# Exploring a nanobody interface with a VapC toxin

The starting design is a 119-residue nanobody that lies against the helices and neighboring loops of a type II toxin-antitoxin VapC family toxin from a Xanthobacteraceae bacterium.

Target sequence: MRWRGSSYPKELIWPTNCSLSAGGKRRRNSVARVVLDSSALLAFINGEPGREKVAIRLPEAIISAVNYAEVVSKLIAKGGTPAQVTAILDVIDIEIVAFDQSQATTAGNLIHQTKDFGLSLGDRACLALALHDSSSAMTTDKIWEKAAHGTGIIVELAR

Starting nanobody: QVQLQESGGGLVQSGGSLRLSCAASRNILDFLSMGWYRQAPGNQRELVASIAVFGNLEYVDSVKGRFTISRDIAENTVYLQMNSLNPEDTAVYYCKGTLVRRTYVYDYWGKGTQVTVSS

Predicted complex (target, then binder):
Amino acid sequence: MRWRGSSYPKELIWPTNCSLSAGGKRRRNSVARVVLDSSALLAFINGEPGREKVAIRLPEAIISAVNYAEVVSKLIAKGGTPAQVTAILDVIDIEIVAFDQSQATTAGNLIHQTKDFGLSLGDRACLALALHDSSSAMTTDKIWEKAAHGTGIIVELAR
Amino acid sequence: QVQLQESGGGLVQSGGSLRLSCAASRNILDFLSMGWYRQAPGNQRELVASIAVFGNLEYVDSVKGRFTISRDIAENTVYLQMNSLNPEDTAVYYCKGTLVRRTYVYDYWGKGTQVTVSS
Repeated sequence: MRWRGSSYPKELIWPTNCSLSAGGKRRRNSVARVVLDSSALLAFINGEPGREKVAIRLPEAIISAVNYAEVVSKLIAKGGTPAQVTAILDVIDIEIVAFDQSQATTAGNLIHQTKDFGLSLGDRACLALALHDSSSAMTTDKIWEKAAHGTGIIVELAR
Repeated sequence: QVQLQESGGGLVQSGGSLRLSCAASRNILDFLSMGWYRQAPGNQRELVASIAVFGNLEYVDSVKGRFTISRDIAENTVYLQMNSLNPEDTAVYYCKGTLVRRTYVYDYWGKGTQVTVSS
């Protein structure tokens, strides 16, 4: 019986039949935050390959409001009601960052470096937030390693 | 407190069927996922089947087409229908429920139920 996401604030939440899976507690020096794209958060929610790596990073994760909207849309399309989708996202409690004009400009400017790899506006919104937050970006899509080449963004693959 | 109670294990002849049940002490939609794992002597516990909160299913290849995971939300119960059993399916079967809380993931396990398939 183990869980993911953090290790040991065992004092916080150590039921007798429960194990802590995934690593470690929430790190206090989480200047090394990670920005999730929609594919990473969806892999976690839907139990897809890569869910374990997302679970490990979840305590340090943030998400752009653009990618959050994509997650909501895809869960509804999969048959979730708005109420169910809201309930699970509220329990996960990932920090959502508003998509402002500065990030929008950065996402637009990324087109030159990413266009040959087919990254969507949503993908570039994720990368823009990673740049602005000085954080890595996590995705299930291996093409991001190539697409972010030369941008200064570190890509973490969920798979 | 989260408790998971398995039932339905037992001895069955090769080619037979069993249905395992996992009764949860809370609403099963509170779990991000629920599933079945098994452990044979000398082996590590392995995934058999899981169902995510929004219905995505996962099966290990060796059971595809033979096993079906399902749930009854009103009864807070997850099932594993096991058909066409063979001796290699002999193991202790464990129910697992995964919760998430404020970005932390928690796995809860039942005590397990023995399934023995005779040749």

Numbering is sequential along each chain, without antibody conventions. All structures and outcomes here come from computation, not measurement.

The nanobody's L32, in CDR1, rests on target F44 and I45. In CDR2, F54 sits among largely hydrophobic target residues, N56 hydrogen-bonds to target N46, and E58 pairs with target R51. CDR3 combines side-chain packing with backbone hydrogen bonds to target S19, V91 and I92.

Every substitution is in the nanobody. Each mutant is made from, and compared with, the running best, initially the starting design.

## 1. V100P

What does proline do at this CDR3 position?

Result: Computed binding goes down. Valine touches target F44 and I92, whereas proline reaches only target V91. The pose shifts, and the backbone hydrogen bond from binder T103 to target I92 disappears. Proline's constrained backbone may disturb the loop's alignment.

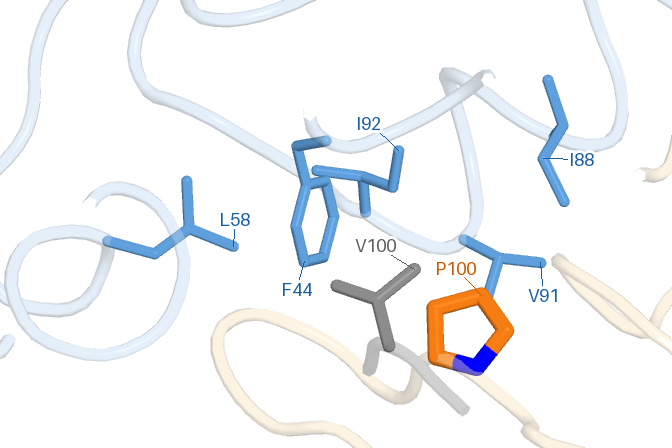
V100P near target F44, V91 and I92, with the old side chain gray, the new one orange and target residues blue. Only one of the repeated predictions is pictured each time, with dashes for its possible hydrogen bonds; some don't hold up in repeat predictions, and the text doesn't count them.

## 2. V105E

How does a negative charge fare further along CDR3?

Result: The predicted effect is neutral, so the starting design stays. Glutamate keeps valine's contact with target F44 and adds a salt bridge to target R51 in a shifted pose. The cost of stripping water from the charge may offset that pairing.

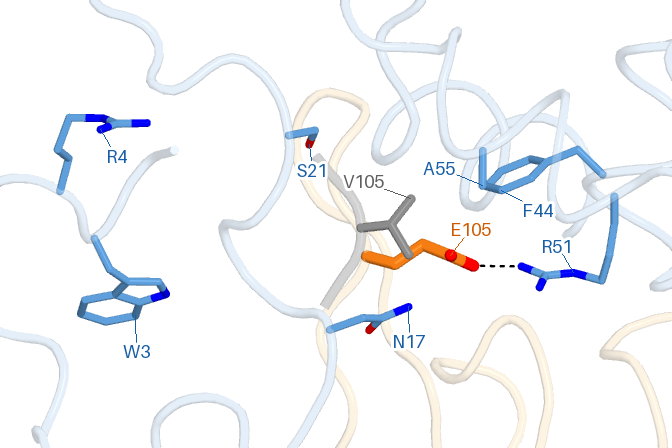
V105E with target F44, R51 and A55.

## 3. F54V

What happens when valine replaces this CDR2 ring?

Result: There is a large predicted loss. Phenylalanine nestles among target I45, L75, G80, Q84, V85 and I88, and the mutant cannot be placed reliably. Valine is also hydrophobic, but probably too short to span this pocket.

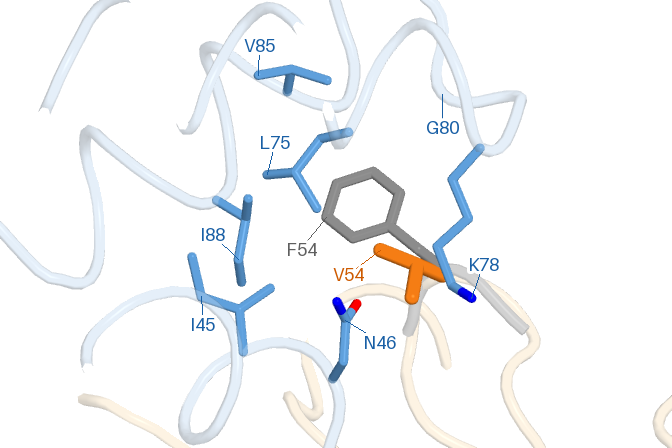
F54V overlaid on the earlier design's pose, with target I45, L75, V85 and I88.

## 4. R101I

What follows from exchanging a CDR3 arginine for isoleucine?

Result: Computed binding is essentially unchanged, and the substitution is left behind. The pose moves, but both residues merely graze target V91, suggesting that this side chain contributes little.

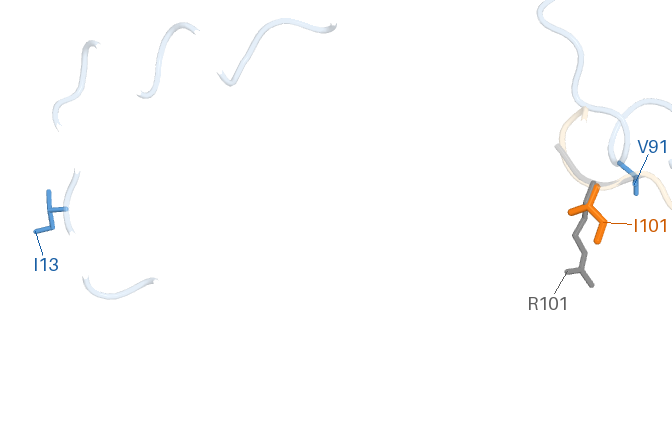
R101I with target I13 and V91.

## 5. Y106K

How does lysine compare with tyrosine late in CDR3?

Result: The predicted effect is negative. Tyrosine lies against target I13 and C18, while lysine finds no lasting partner. As the pose shifts, the binder's R102 and T103 lose their backbone hydrogen bonds to target V91 and I92. The ring may help steady the loop.

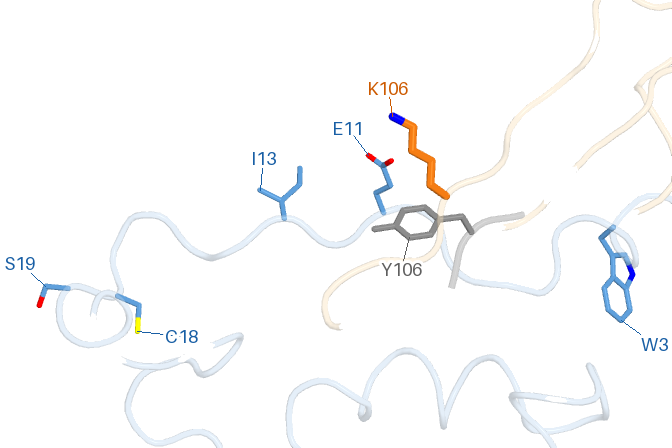
Y106K with target I13, C18 and S19.

## 6. F54Y/V100P/V105I

What comes of changing CDR2 and CDR3 together?

Result: Computed binding goes down sharply, with no dependable pose. The original residues fill the pocket around target L75 and cover target F44 and I92. V100P is unfavorable alone, and tyrosine's hydroxyl may suit the pocket poorly, but their shares cannot be separated.

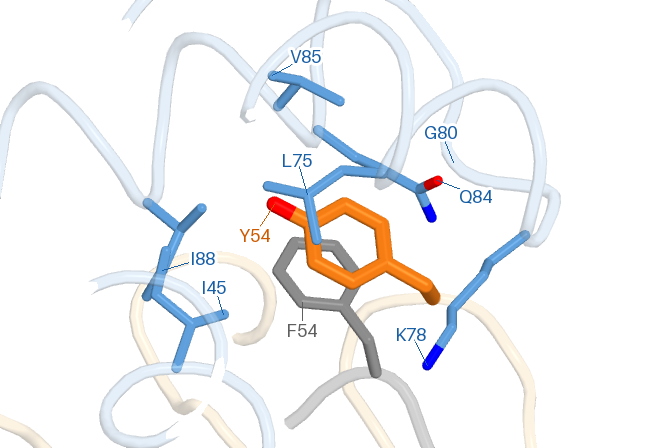
F54Y with target I45, L75, V85 and I88.

## 7. L32F

What does an aromatic ring do in CDR1?

Result: The predicted loss is large. Leucine fits against target F44 and I45, whereas the phenylalanine mutant has no convincing placement. A broad, rigid ring may crowd this helix surface.

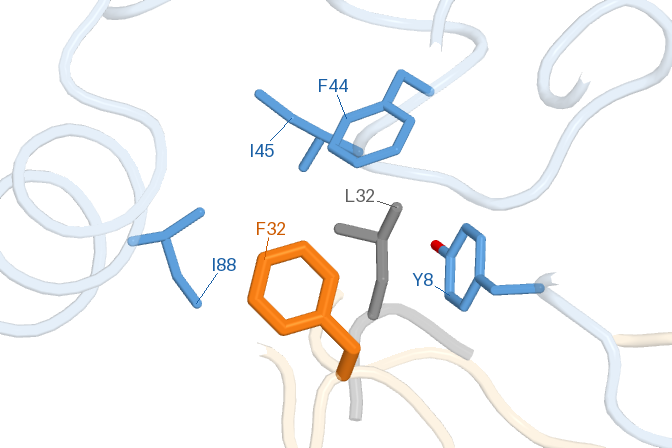
L32F with target F44, I45 and I88.

## 8. V100L/R102I/D107N

How does CDR3 respond to a longer aliphatic residue and the removal of two charges?

Result: The predicted effect is strongly negative, and the pose becomes uncertain. Originally, V100 touches target F44 and I92, R102 bonds to the backbone of target V91, and D107 bonds to target S19 and S21. No single substitution can be blamed.

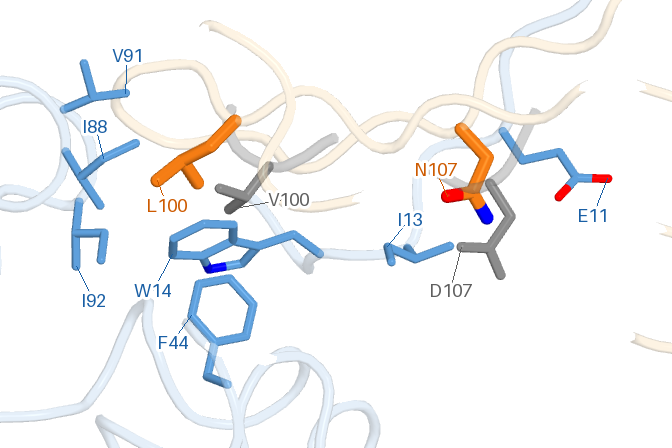
V100L and D107N with target W14, F44, V91 and I92.

## 9. Y104W/V105A/Y106A

What if one CDR3 ring grows while its neighbors shrink?

Result: Computed binding goes down. The original segment touches target K25, R26, P59, F44, I13 and C18. The mutant adopts a different pose, with W104 brushing target L12 and W14, A105 against target I13 and W14, and A106 on target K10. These contacts apparently fail to replace the old ones.

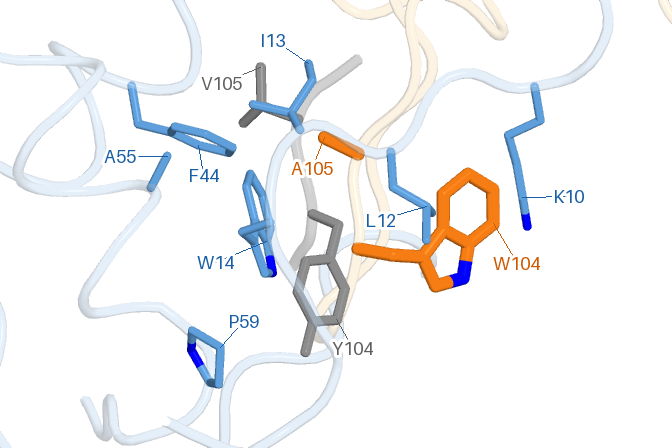
Y104W and V105A with target L12, I13, W14, F44 and P59.

## 10. L29R

What does a positive charge do at the edge of CDR1?

Result: This is a predicted gain, and L29R joins the running best. Leucine only skims target Q84, and arginine makes no persistent target contact. The pose shifts and binder R102 gains a salt bridge to target D93, so the benefit may be indirect. Local contacts do not explain it.

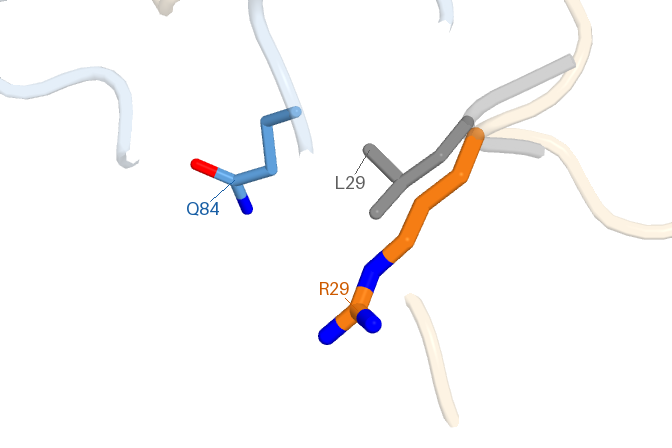
L29R with target Q84.

## 11. R102G

What happens when this CDR3 position has no side chain?

Result: The predicted effect is negative. Glycine keeps the backbone hydrogen bond to target V91 but gives up the salt bridge to target D93. Binder T103 also loses its backbone bond to target I92. Both the missing charge and added flexibility could matter.

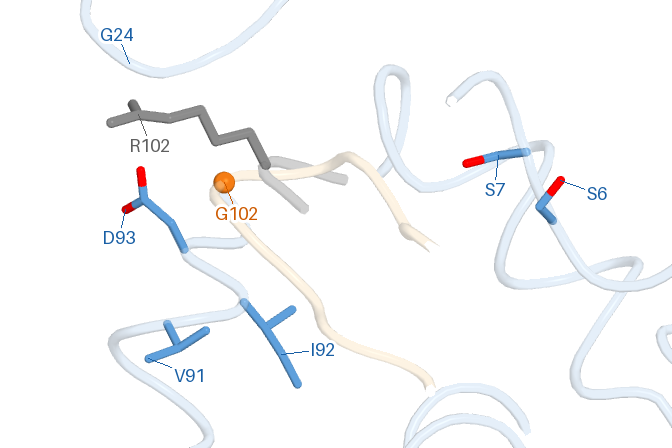
R102G with target V91, I92 and D93.

## 12. A52W

How does tryptophan compare with alanine in CDR2?

Result: Computed binding goes up, and A52W is carried forward. Alanine touches only target N46, while tryptophan extends across target N46, G47 and R51, probably filling unused space.

In the shifted pose, binder N56 hydrogen-bonds to target K78, binder E58 regains its salt bridge to target R51, and binder L32 reaches target I88. The binder's V53 and V105 release target I88 and A55, respectively.

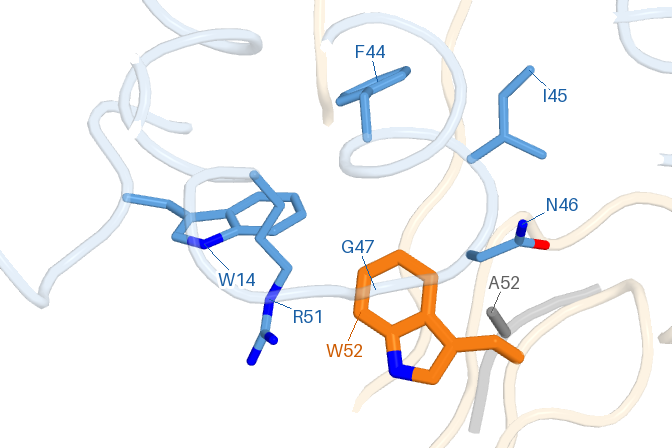
A52W with target N46, G47 and R51.

## 13. L32Y

What does tyrosine do at this CDR1 position?

Result: A large predicted loss follows. Leucine now touches target F44, I45 and I88, but no reliable pose emerges with tyrosine. Since phenylalanine fares similarly, ring size or shape is a likelier cause than the hydroxyl.

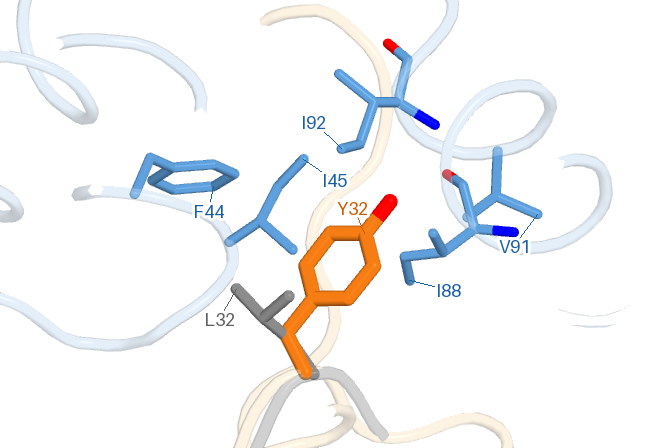
L32Y overlaid on the earlier design's pose, with target F44, I45 and I88.

## 14. F54W/T103N/Y108D

How does a bigger CDR2 ring combine with polar substitutions in CDR3?

Result: Computed binding goes down steeply. W54 keeps most of phenylalanine's contacts but loses target K78. N103 still touches target L58, without threonine's contact with target P59 or backbone bond to target I92. Position 108 has no stable contact either way.

The pose shifts, also separating binder V100 from target I92 and binder N56 from target K78. The damage seems distributed, and its source is unresolved.

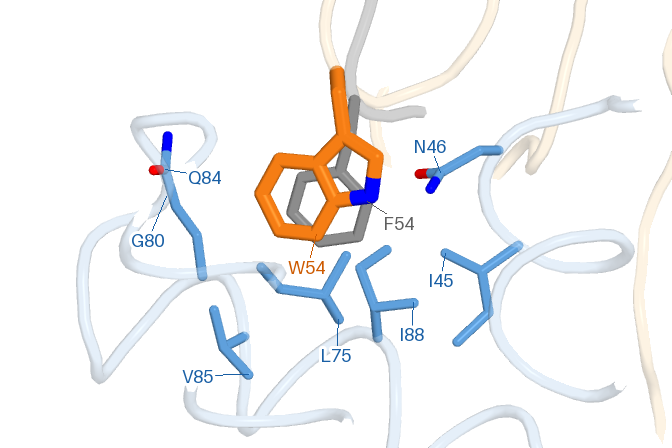
F54W with target I45, L75, V85 and I88.

## 15. F54Q

What happens with a polar amide at this CDR2 position?

Result: The predicted effect is strongly negative. Phenylalanine's contacts, including target I45, L75, V85 and I88, give way to an uncertain pose. Glutamine probably lacks the broad nonpolar face that this pocket favors.

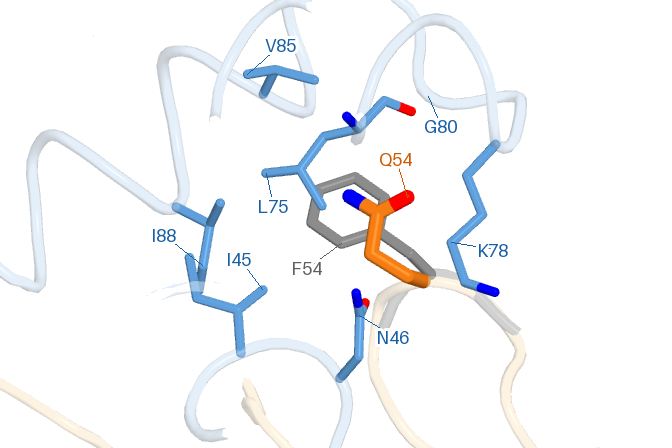
F54Q overlaid on the earlier design's pose, with target I45, L75, V85 and I88.

## 16. T103S/Y104H/V105L

What comes of modest changes at consecutive CDR3 positions?

Result: There is a predicted gain, and all three substitutions enter the running best. S103 drops threonine's contact with target P59, keeps target L58 and the backbone bond to target I92, and adds a side-chain hydrogen bond to that same backbone. H104 and L105 retain their predecessors' contacts with target P59 and F44.

The new bond may help, but the pose also shifts and no substitution is tested alone.

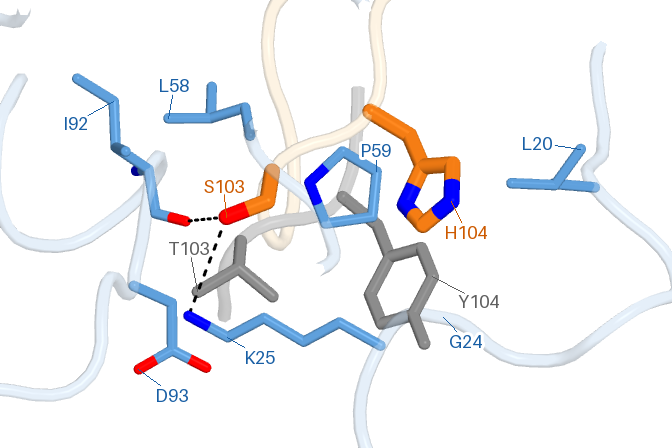
T103S and Y104H with target L58, P59 and I92.

## 17. W52F/V100S/R102S

What if side chains shrink in both CDR2 and CDR3?

Result: Computed binding goes down markedly. In a shifted pose, F52 still touches target N46, G47 and R51, and S102 keeps the backbone bond to target V91. S100 only grazes target V91 and I92, losing valine's packing against target F44 and I92. That is a plausible cause, though not an isolated one.

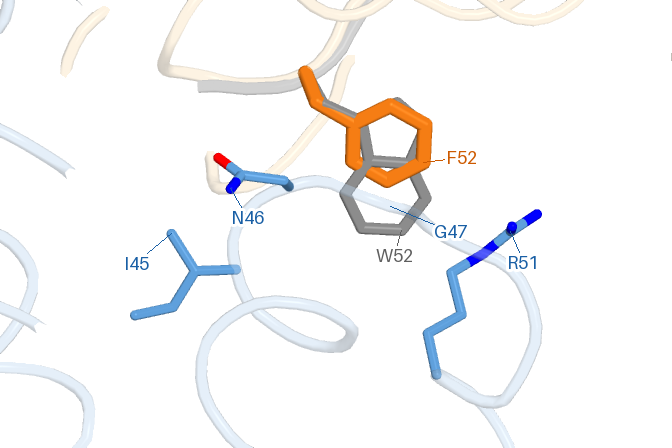
W52F with target N46, G47 and R51, the old binder overlaid on the new pose.

## 18. S103Y/H104Y/L105Y

How does a run of tyrosines fare in CDR3?

Result: The predicted loss is large. Y103 touches target L58 and P59 but lacks serine's hydrogen bonds to target I92. Y104 moves from target P59 to L20, while Y105 stays on target F44. Binder F54 also loses target K78 as the pose shifts. The rings together may push the loop out of register.

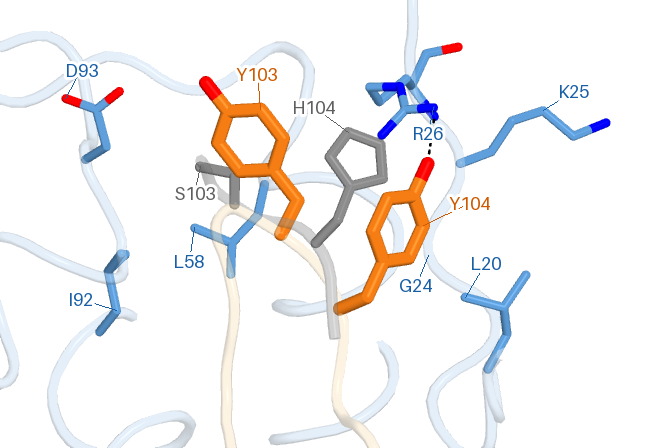
S103Y and H104Y with target L20, L58 and I92.

## The resulting design

The overall best is mutant 16, carrying L29R/A52W/T103S/Y104H/V105L. Its interface is confidently modelled, and its predicted binding is far better than the starting design's.

Final nanobody: QVQLQESGGGLVQSGGSLRLSCAASRNIRDFLSMGWYRQAPGNQRELVASIWVFGNLEYVDSVKGRFTISRDIAENTVYLQMNSLNPEDTAVYYCKGTLVRRSHLYDYWGKGTQVTVSS

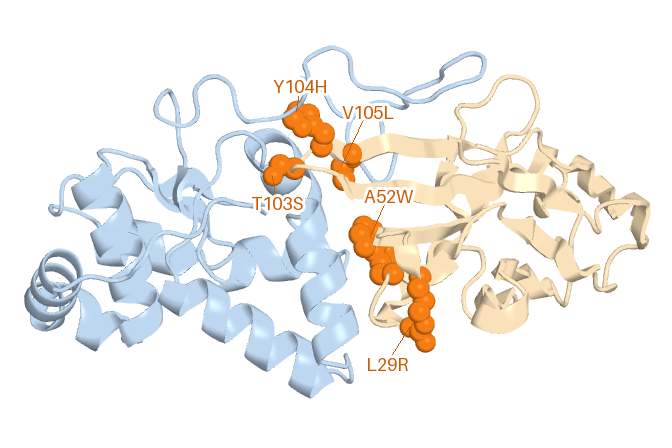
The whole final complex, with the target pale blue, the binder pale orange and side chains that differ from the start as orange spheres.

## What this target wants from a binder

The predictions favor hydrophobic side chains of well-matched size: phenylalanine at binder position 54 in the pocket around target L75, V85 and I88, leucine at 32 against target F44 and I45, and valine at 100 against target F44 and I92. Binder position 52 benefits from tryptophan across target N46, G47 and R51, flanked by polar contacts from binder N56 and E58.

In CDR3, they favor preserving backbone hydrogen bonds to target V91 and I92, with arginine at 102, serine or threonine at 103, and tyrosine at 106 against target C18. Binder positions 101 and 105 tolerate some variation, and arginine is preferred to leucine at 29 despite making no steady contact.

The predictions argue against aromatic rings at binder position 32, small or polar residues at 54, proline at 100, glycine at 102, lysine at 106, and a run of tyrosines across 103 to 105.